Side-chain substitutions at the interface between a nanobody and an arsenate reductase-like protein

The surface that the nanobody covers on its target, an arsenate reductase-like protein, consists of a helix bearing both polar and hydrophobic side chains, together with neighbouring, largely polar loops. All structures and binding outcomes described here are computed predictions, and none comes from experiment.

Target sequence: MGVISTNKREIKLFYNAETSVGMQTLAYLKASKKKILDVDLSKTKVTGTQWTELAKRLEKPIKELINIEHPDFMKEYGKTHDLHGDEDWLKVLVNNPKVVTQPILVNGDKVIQIDTPSRVMSFLEEEEDQN

Starting nanobody sequence: QVQLVESGGGLVQAGGSLRLSCAASGSISDLEHVGWYRQAPGKQRELVAVIDNLGLTAYADSVEGRSTISSDNAKNTVYLQLSSLKPEDTAVYYCNAVRRQRDPNAPSESYWGQGTQVTVSS

Folding the sequences together gives this model.
């Protein structure tokens, strides 16, 4: 059972190094001087169990973690994709994690998507204050 | 549409300095992050530095202490000052801008310039 840890202050970032948002997010996180476990989705696959847990903790369906306009997605599935249900969408991420919509940050119990790279600095400070 | 034009590249001796410029035009009011990347032949493109619309910066380890990113909002231009240049800094340098994300389920919109060559001789 691939469970994402909830009781450690180790920060995990799932990101695609081929994207500007991913690399910028990583750069800002490193500037925070905290321990970062960075998972480069362009080189590392994530299990279906891990994706399912990330989606559950984000309170989003698997489908909403996928960038259907990504060149790799369009190449494999096209505009008229025939994907149905969570199992099909999960296979997309398992087979090609690069098509994820945004970086995903895990800090203890909290999992968020990163839409604003520089704002991770403020997020980490707020989490420390609220314990 | 966003257009990014890099300039300031060229040939420089090791130990020297260059200032690269990235001039932005078009629908630029909601660009939130501007970054400099570089790509040497046969290597992956790598981030060098990034600045946001509030002036917060971050740098890659490979250039920390030898580079400064800054912005001049009146000129819609972001600068990358490189100093203490080494032959391994030789690459095409690209400017990248990222638009403010409004819909967390949509892909981020980003734009690239055509690049400017920096060559550092030993």
């Amino acid at each position: 059972m691939g469970v994402i840890s909830t009781n450690k202050r180790e920060i995990k970032l799932f990101y695609n190094a081929e994207t500007s948002v991913g690399m910028q997010t990583l750069a800002y996180l490193k500037a925070s001087k905290k321990k970062i476990l960075d998972v480069d989705l362009s080189k590392t696959k994530v299990t279906g169990t891990q994706w399912t847990e990330l989606a559950k903790r984000l309170e989003k369906p698997i489908k909403e973690l996928i960038n259907i306009e990504h060149p790799d997605f369009m190449k494999e599935y096209g505009k008229t994709h025939d994907l149905h249900g969570d199992e099909d969408w999960l296979k997309v991420l398992v087979n090609n994690p690069k098509v994820v919509t945004q970086p995903i940050l895990v800090n203890g119990d909290k999992v968020i998507q990163i839409d604003t790279p520089s704002r991770v600095m403020s997020f980490l400070e707020e989490e420390e204050d609220q314990n | 549409q966003v257009q990014l034009v890099e300039s300031g590249g060229g040939l420089v001796q090791a130990g020297g300095s260059l200032r690269l410029s990235c001039a932005a035009s078009g629908s630029i009011s909601d660009l939130e992050h501007v970054g400099w990347y570089r790509q040497a032949p046969g290597k992956q493109r790598e981030l060098v530095a990034v600045i946001d619309n509030l002036g917060l910066t971050a740098y890659a380890d490979s250039v920390e202490g030898r580079s400064t990113i800054s912005s001049d909002n009146a000129k819609n231009t972001v600068y990358l000052q490189l100093s203490s240049l080494k032959p391994e800094d030789t690459a095409v340098y690209y400017c990248n801008a990222v638009r403010r994300q409004r819909d967390p389920n949509a892909p981020s919109e980003s734009y690239w310039g055509q690049g400017t060559q920096v060559t550092v001789s030993s």

Numbering runs sequentially along each chain and follows no antibody scheme. Initially, the binder's CDR2 and framework lie against the target helix from Ser20 to Tyr28, CDR1 meets the target loop around Ser118, and CDR3 reaches towards target Asn67, Gln102 and Asp115. Each variant introduces substitutions into the current lead, the best binder so far.

The first variant is His33→Ile + Asp52→Thr. Both original residues hydrogen-bond to target Ser118, and the histidine also rests against target Tyr28, Thr116 and Pro117. Predicted binding is far weaker, and the nanobody cannot be placed reliably. Losing polar partners for the target serine may contribute, although the two effects cannot be separated.

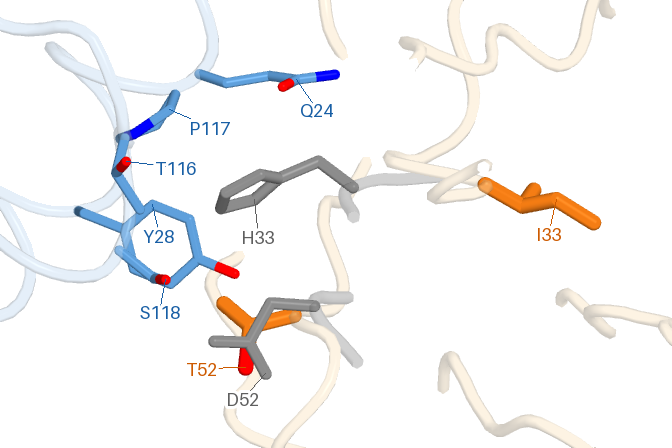
His33→Ile + Asp52→Thr laid onto the earlier pose, with old side chains in gray, new ones in orange and target residues, including Tyr28 and Ser118, in blue. These views use one predicted model apiece and draw its polar contacts as dashes; the description keeps to bonds found in a majority of the models.

Gly35→Ala + Asp52→Met + Leu56→Met + Ser108→Tyr alters the same aspartate, a leucine lying against target Tyr28, and a glycine and serine that graze target Gln24 and Val21, respectively. The variant is far inferior by the score. No dependable pose emerges, so crowding by the added bulk is only a possibility.

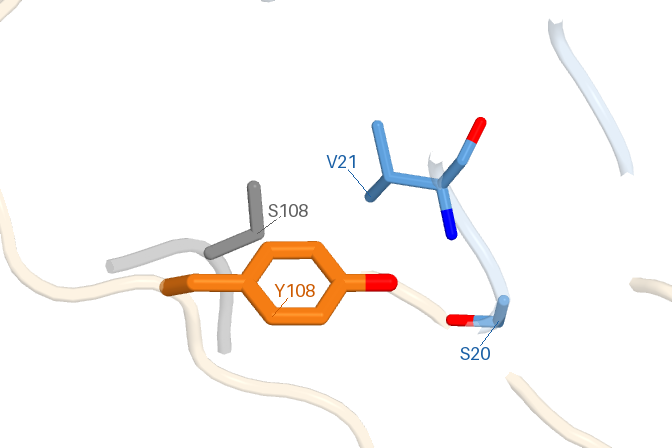
Ser108→Tyr laid onto the earlier pose, beside target Ser20 and Val21.

In Ala58→Tyr + Asn96→Leu, the original alanine packs against target Ala27 and Tyr28, while the asparagine hydrogen-bonds to target Ser20. Predicted binding is much weaker, with an uncertain orientation. Tyrosine may be too large for the space beside the helix, and a leucine side chain cannot supply the hydrogen bond.

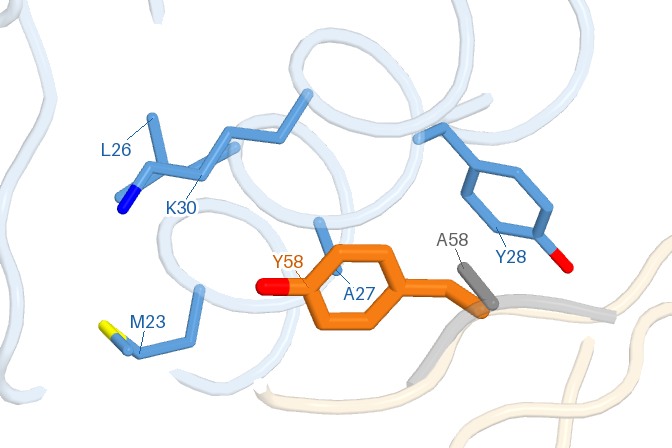
Ala58→Tyr laid onto the earlier pose, near target Met23, Ala27 and Tyr28.

Ile51→Met + Asp52→Val + Pro104→Thr + Pro107→Leu spans two loops. In CDR2, Ile51 brushes target Tyr28 and Asp52 bonds to target Ser118; in CDR3, the Pro104 backbone bonds to target Gln102 and Pro107 rests on target Asn67. This combination is far inferior by the score and yields no trustworthy complex. Removing both prolines could loosen CDR3.

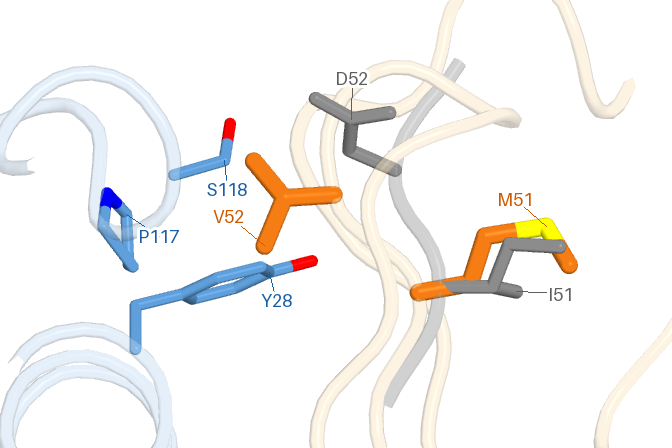
Ile51→Met + Asp52→Val laid onto the earlier pose, with target Tyr28, Pro117 and Ser118.

Thr57→Ala + Ser110→Leu replaces residues that only skim target Tyr28 and Ser20, respectively. Predicted binding is far weaker, and the nanobody's placement becomes unreliable. Such marginal contacts do not explain so large a loss.

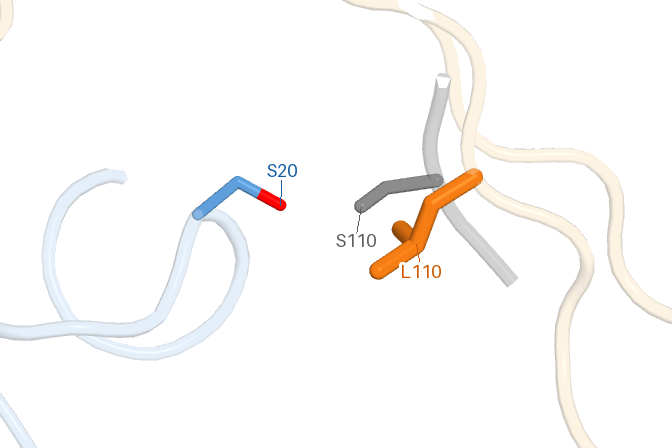
Ser110→Leu beside target Ser20.

His33→Ser + Leu56→Lys changes the histidine lying between target Tyr28 and the Ser118 loop, along with the leucine on that tyrosine. The variant is superior by the score and becomes the current lead. Binder Ser33 hydrogen-bonds to target Gln24, and Lys56 keeps the backbone bond to target Tyr28. Elsewhere, binder Arg100 and Ser110 gain hydrogen bonds to target Thr116 and Ser20, respectively. The pair may let the binder settle into a better polar fit.

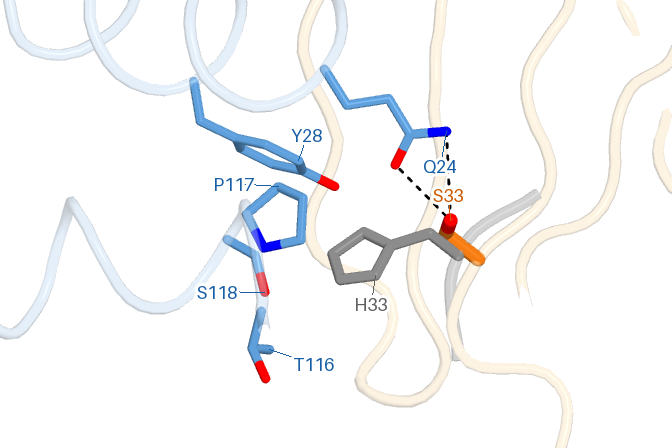
His33→Ser among target Gln24, Tyr28 and Ser118.

Val50→Ser + Pro107→Ile involves a valine packed against target Gln24 and Tyr28 and the proline on target Asn67. Predicted binding is much weaker than for the new lead, and no credible pose is found. Serine probably offers the aromatic ring too little hydrophobic surface, though the proline's loss could also matter.

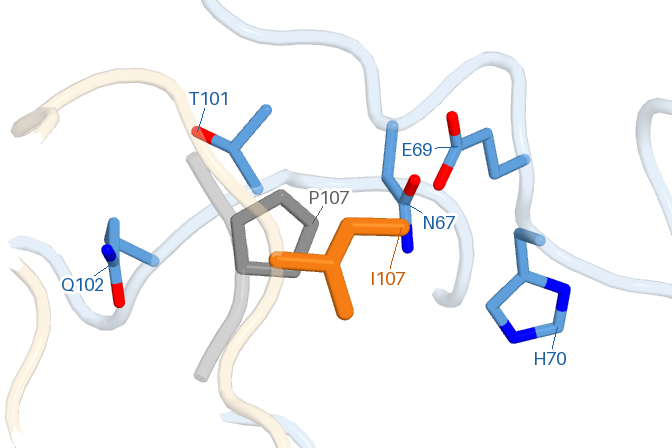
Pro107→Ile laid onto the earlier pose, near target Asn67, Thr101 and Gln102.

In Asp52→Asn + Thr57→Ala + Arg100→Tyr + Ser110→Gly, the outgoing aspartate, arginine and serine hydrogen-bond to target Ser118, Thr116 and Ser20, respectively, while the threonine grazes target Tyr28. The result is far inferior by the score. Gly110 has no lasting contact, the other replacements make only glancing ones, and binder Asn105 loses its bond to target Lys60. The combined loss of polar contacts is the likely cause.

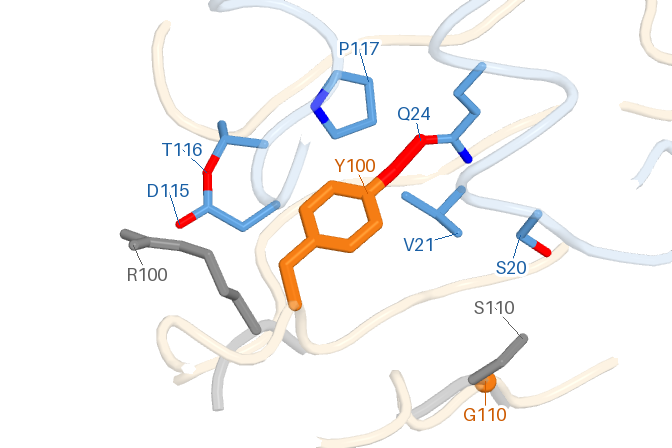
Arg100→Tyr + Ser110→Gly with target Ser20, Asp115 and Thr116.

Arg100→Val + Pro104→Glu exchanges two residues that lie against target Asp115 and bond to target Thr116 and Gln102, respectively. Predicted binding is essentially unchanged, so the current lead is retained. Val100 still contacts target Asp115, Glu104 forms a salt bridge with target Lys60, and target Ser20 trades a hydrogen bond from binder Ser110 for one from binder Tyr37. Gains and losses appear to cancel.

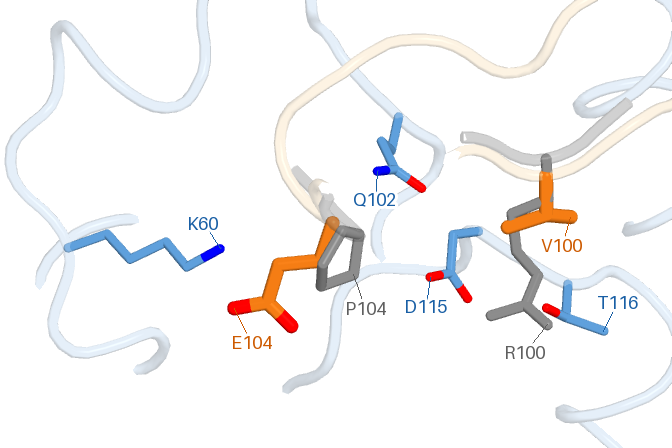
Arg100→Val + Pro104→Glu with target Lys60, Gln102, Asp115 and Thr116.

Val98→Ile + Arg100→Val pairs the same arginine substitution with enlargement of a valine that scarcely reaches target Ser20, Val21 and Gln24. Predicted binding is stronger, and both substitutions are carried forward. Ile98 packs against target Ser20 and Val21, Val100 lies on target Asp115, and the same hydrogen-bond trade recurs. Isoleucine's extra carbon plausibly fills a gap beside the helix, although this substitution is not tested alone.

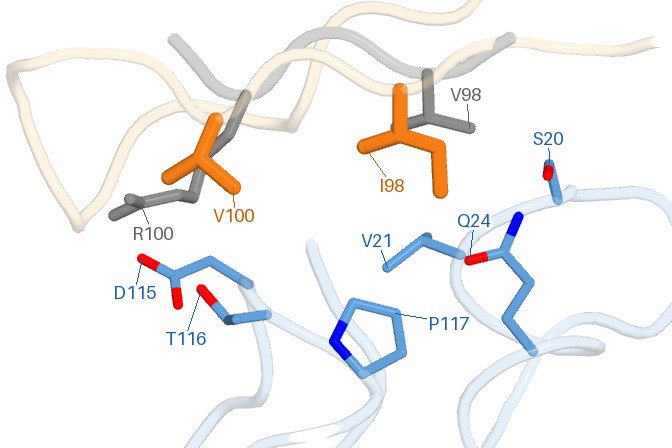
Val98→Ile + Arg100→Val with target Ser20, Val21 and Asp115.

Val50→Gln + Pro104→Tyr returns to the valine on target Gln24 and Tyr28, and to a proline that now only brushes target Gln102 and Asp115. The variant is far inferior by the score and cannot be positioned with confidence. Both polar replacements of Val50 accompany large losses, suggesting a need for hydrophobic packing, but each comes with another substitution.

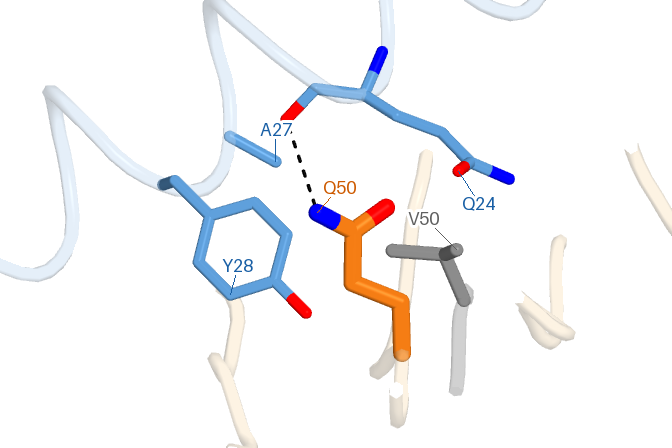
Val50→Gln beside target Gln24, Ala27 and Tyr28.

Asp52→Ser + Pro104→Glu + Ala106→Pro + Ser108→Thr changes that lightly engaged proline and three hydrogen-bonding residues. Asp52 bonds to target Ser118, the Ala106 backbone to target Gln102, and Ser108 to the backbone of target Asp115. The variant is superior by the score and becomes the current lead.

Pro106 now rests on target Asn67 and Thr108 on target Asp115, whereas Ser52 makes little contact and Glu104 none that persists. Binder Arg102 gains a salt bridge to target Asp115 and a hydrogen bond to target Thr116, and binder Glu32 bonds to target Ser118. A stiffer, repositioned CDR3 may outweigh the bonds lost by binder Tyr37 and Asn105, but no single substitution can be credited.

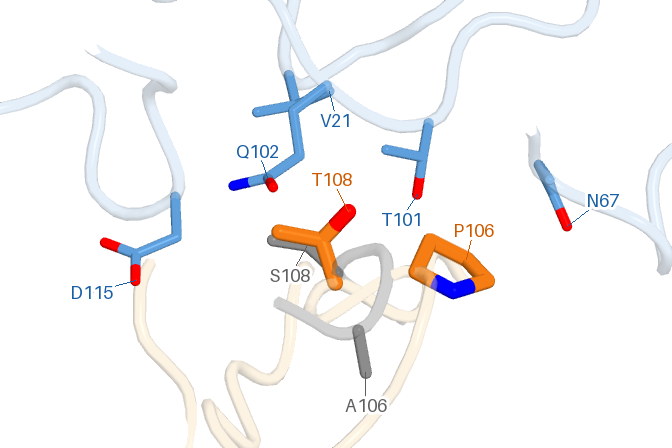
Ala106→Pro + Ser108→Thr with target Asn67, Gln102 and Asp115.

Ser33→Ile + Pro106→Ala replaces the serine bonded to target Gln24 and the proline on target Asn67. Predicted binding is far weaker. The nanobody shifts, bringing Ile33 onto target Leu26 and Ala106 near target Lys35, while binder Tyr37 and Leu47 leave target Met23. As in the first variant, isoleucine may be ill suited to position 33, and CDR3 may also lose rigidity.

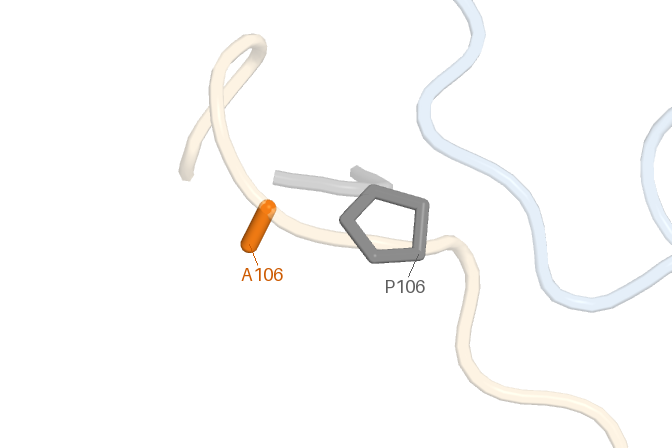
Pro106→Ala, with the previous binder laid onto the new pose and no target residue near enough to draw.

Val100→Arg + Pro106→Ser alters residues packed against target Asp115 and Asn67, respectively. The variant is inferior by the score. The restored arginine finds no stable partner, and although the Ser106 backbone and binder Thr108 bond to target Gln102, binder Arg102 loses its links to target Asp115 and Thr116. The new hydrogen bonds apparently do not compensate.

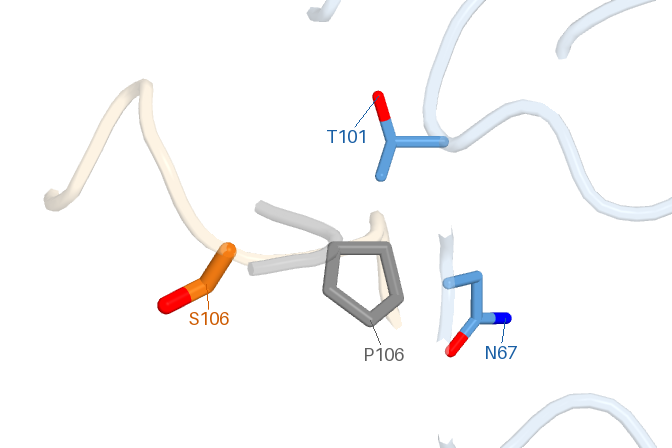
Pro106→Ser beside target Asn67 and Thr101.

In Ser52→Ile + Thr108→Ser, the original serine grazes target Tyr28 and Ser118, and the threonine lies against target Asp115. Predicted binding is much weaker. Ile52 packs against target Tyr28, Pro117, Ser118 and Met121, and Ser108 bonds to the target Asp115 backbone. However, binder Tyr37 and Val100 lose packing, and binder Lys56 loses its bond to target Tyr28. The bulkier residue may gain local contact at the expense of the wider fit.

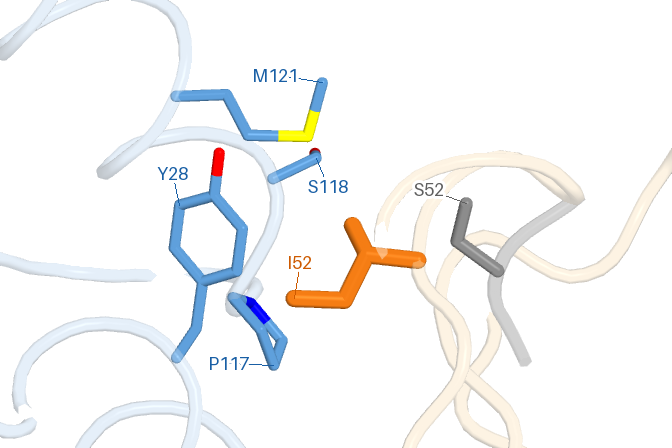
Ser52→Ile among target Tyr28, Pro117, Ser118 and Met121.

Glu32→Tyr + Pro106→Tyr replaces a glutamate that touches target Thr116 and bonds to target Ser118, together with the proline on target Asn67. The variant is far inferior by the score. Tyr32 engages target Thr116 through Ser118 and the Tyr106 backbone bonds to target Gln102, but the pose moves and binder Arg102 again loses its salt bridge and hydrogen bond. This is consistent with Pro106 helping to organize CDR3.

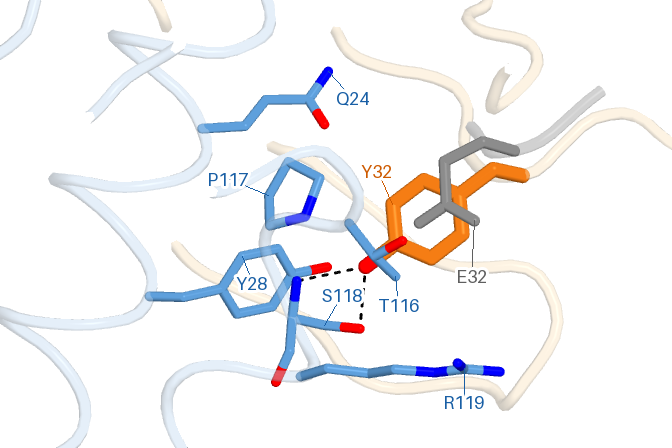
Glu32→Tyr with target Thr116, Pro117, Ser118 and Arg119.

Ser33→Gly + Ser52→Ala + Ala58→Leu + Val100→Ile affects the serine bonded to target Gln24, the serine near target Ser118, the alanine on target Ala27 and Tyr28, and the valine on target Asp115. Predicted binding is weaker. Leu58 keeps the alanine's partners, but Gly33 has no steady contact and Ala52 and Ile100 have only faint ones. Binder Leu47, Val50 and Lys56 each lose an interaction with the helix, perhaps because the serine's bond is gone or the leucine holds the surfaces apart.

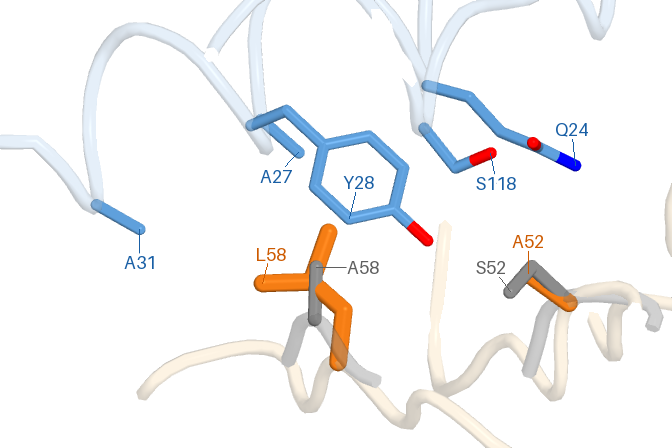
Ser52→Ala + Ala58→Leu with target Ala27, Tyr28 and Ser118.

The best design overall carries His33→Ser + Asp52→Ser + Leu56→Lys + Val98→Ile + Arg100→Val + Pro104→Glu + Ala106→Pro + Ser108→Thr. It is far superior to the starting nanobody by the score, and its interface is predicted with confidence.

Its sequence is: QVQLVESGGGLVQAGGSLRLSCAASGSISDLESVGWYRQAPGKQRELVAVISNLGKTAYADSVEGRSTISSDNAKNTVYLQLSSLKPEDTAVYYCNAIRVQRDENPPTESYWGQGTQVTVSS

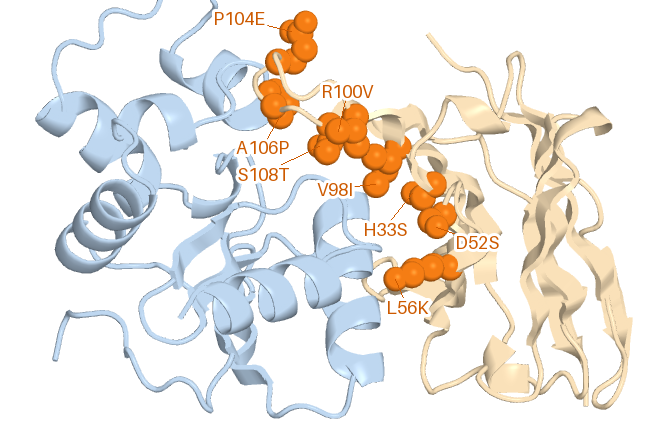
The whole final complex, with the target in pale blue, the binder in pale orange and side chains that differ from the start as orange spheres.

Along the target helix, the predictions favor compact hydrophobic packing bordered by small hydrogen-bonding side chains. Binder Val50 and Ala58 meet target Tyr28, binder Tyr37 and Leu47 cover target Met23, and binder Ile98 reaches target Ser20 and Val21. Around them, binder Ser33 bonds to target Gln24, and binder Asn96 and Ser110 to target Ser20. At the target loops, they favor binder Glu32 and a small residue at position 52 beside target Ser118, a positively charged binder Arg102 paired with target Asp115, and compact binder Val100 and Thr108 against that aspartate. Binder Pro106 and Pro107 probably hold CDR3 in shape.

The predictions disfavor variants with polar residues at binder position 50, isoleucine at 33, bulky side chains at 52 or 58, or replacements for those two prolines. Because the substitutions come in groups, each preference is an inference. Across the series, predicted binding benefits when the helix and loops are engaged together, and suffers when added bulk at one site comes with lost contacts elsewhere.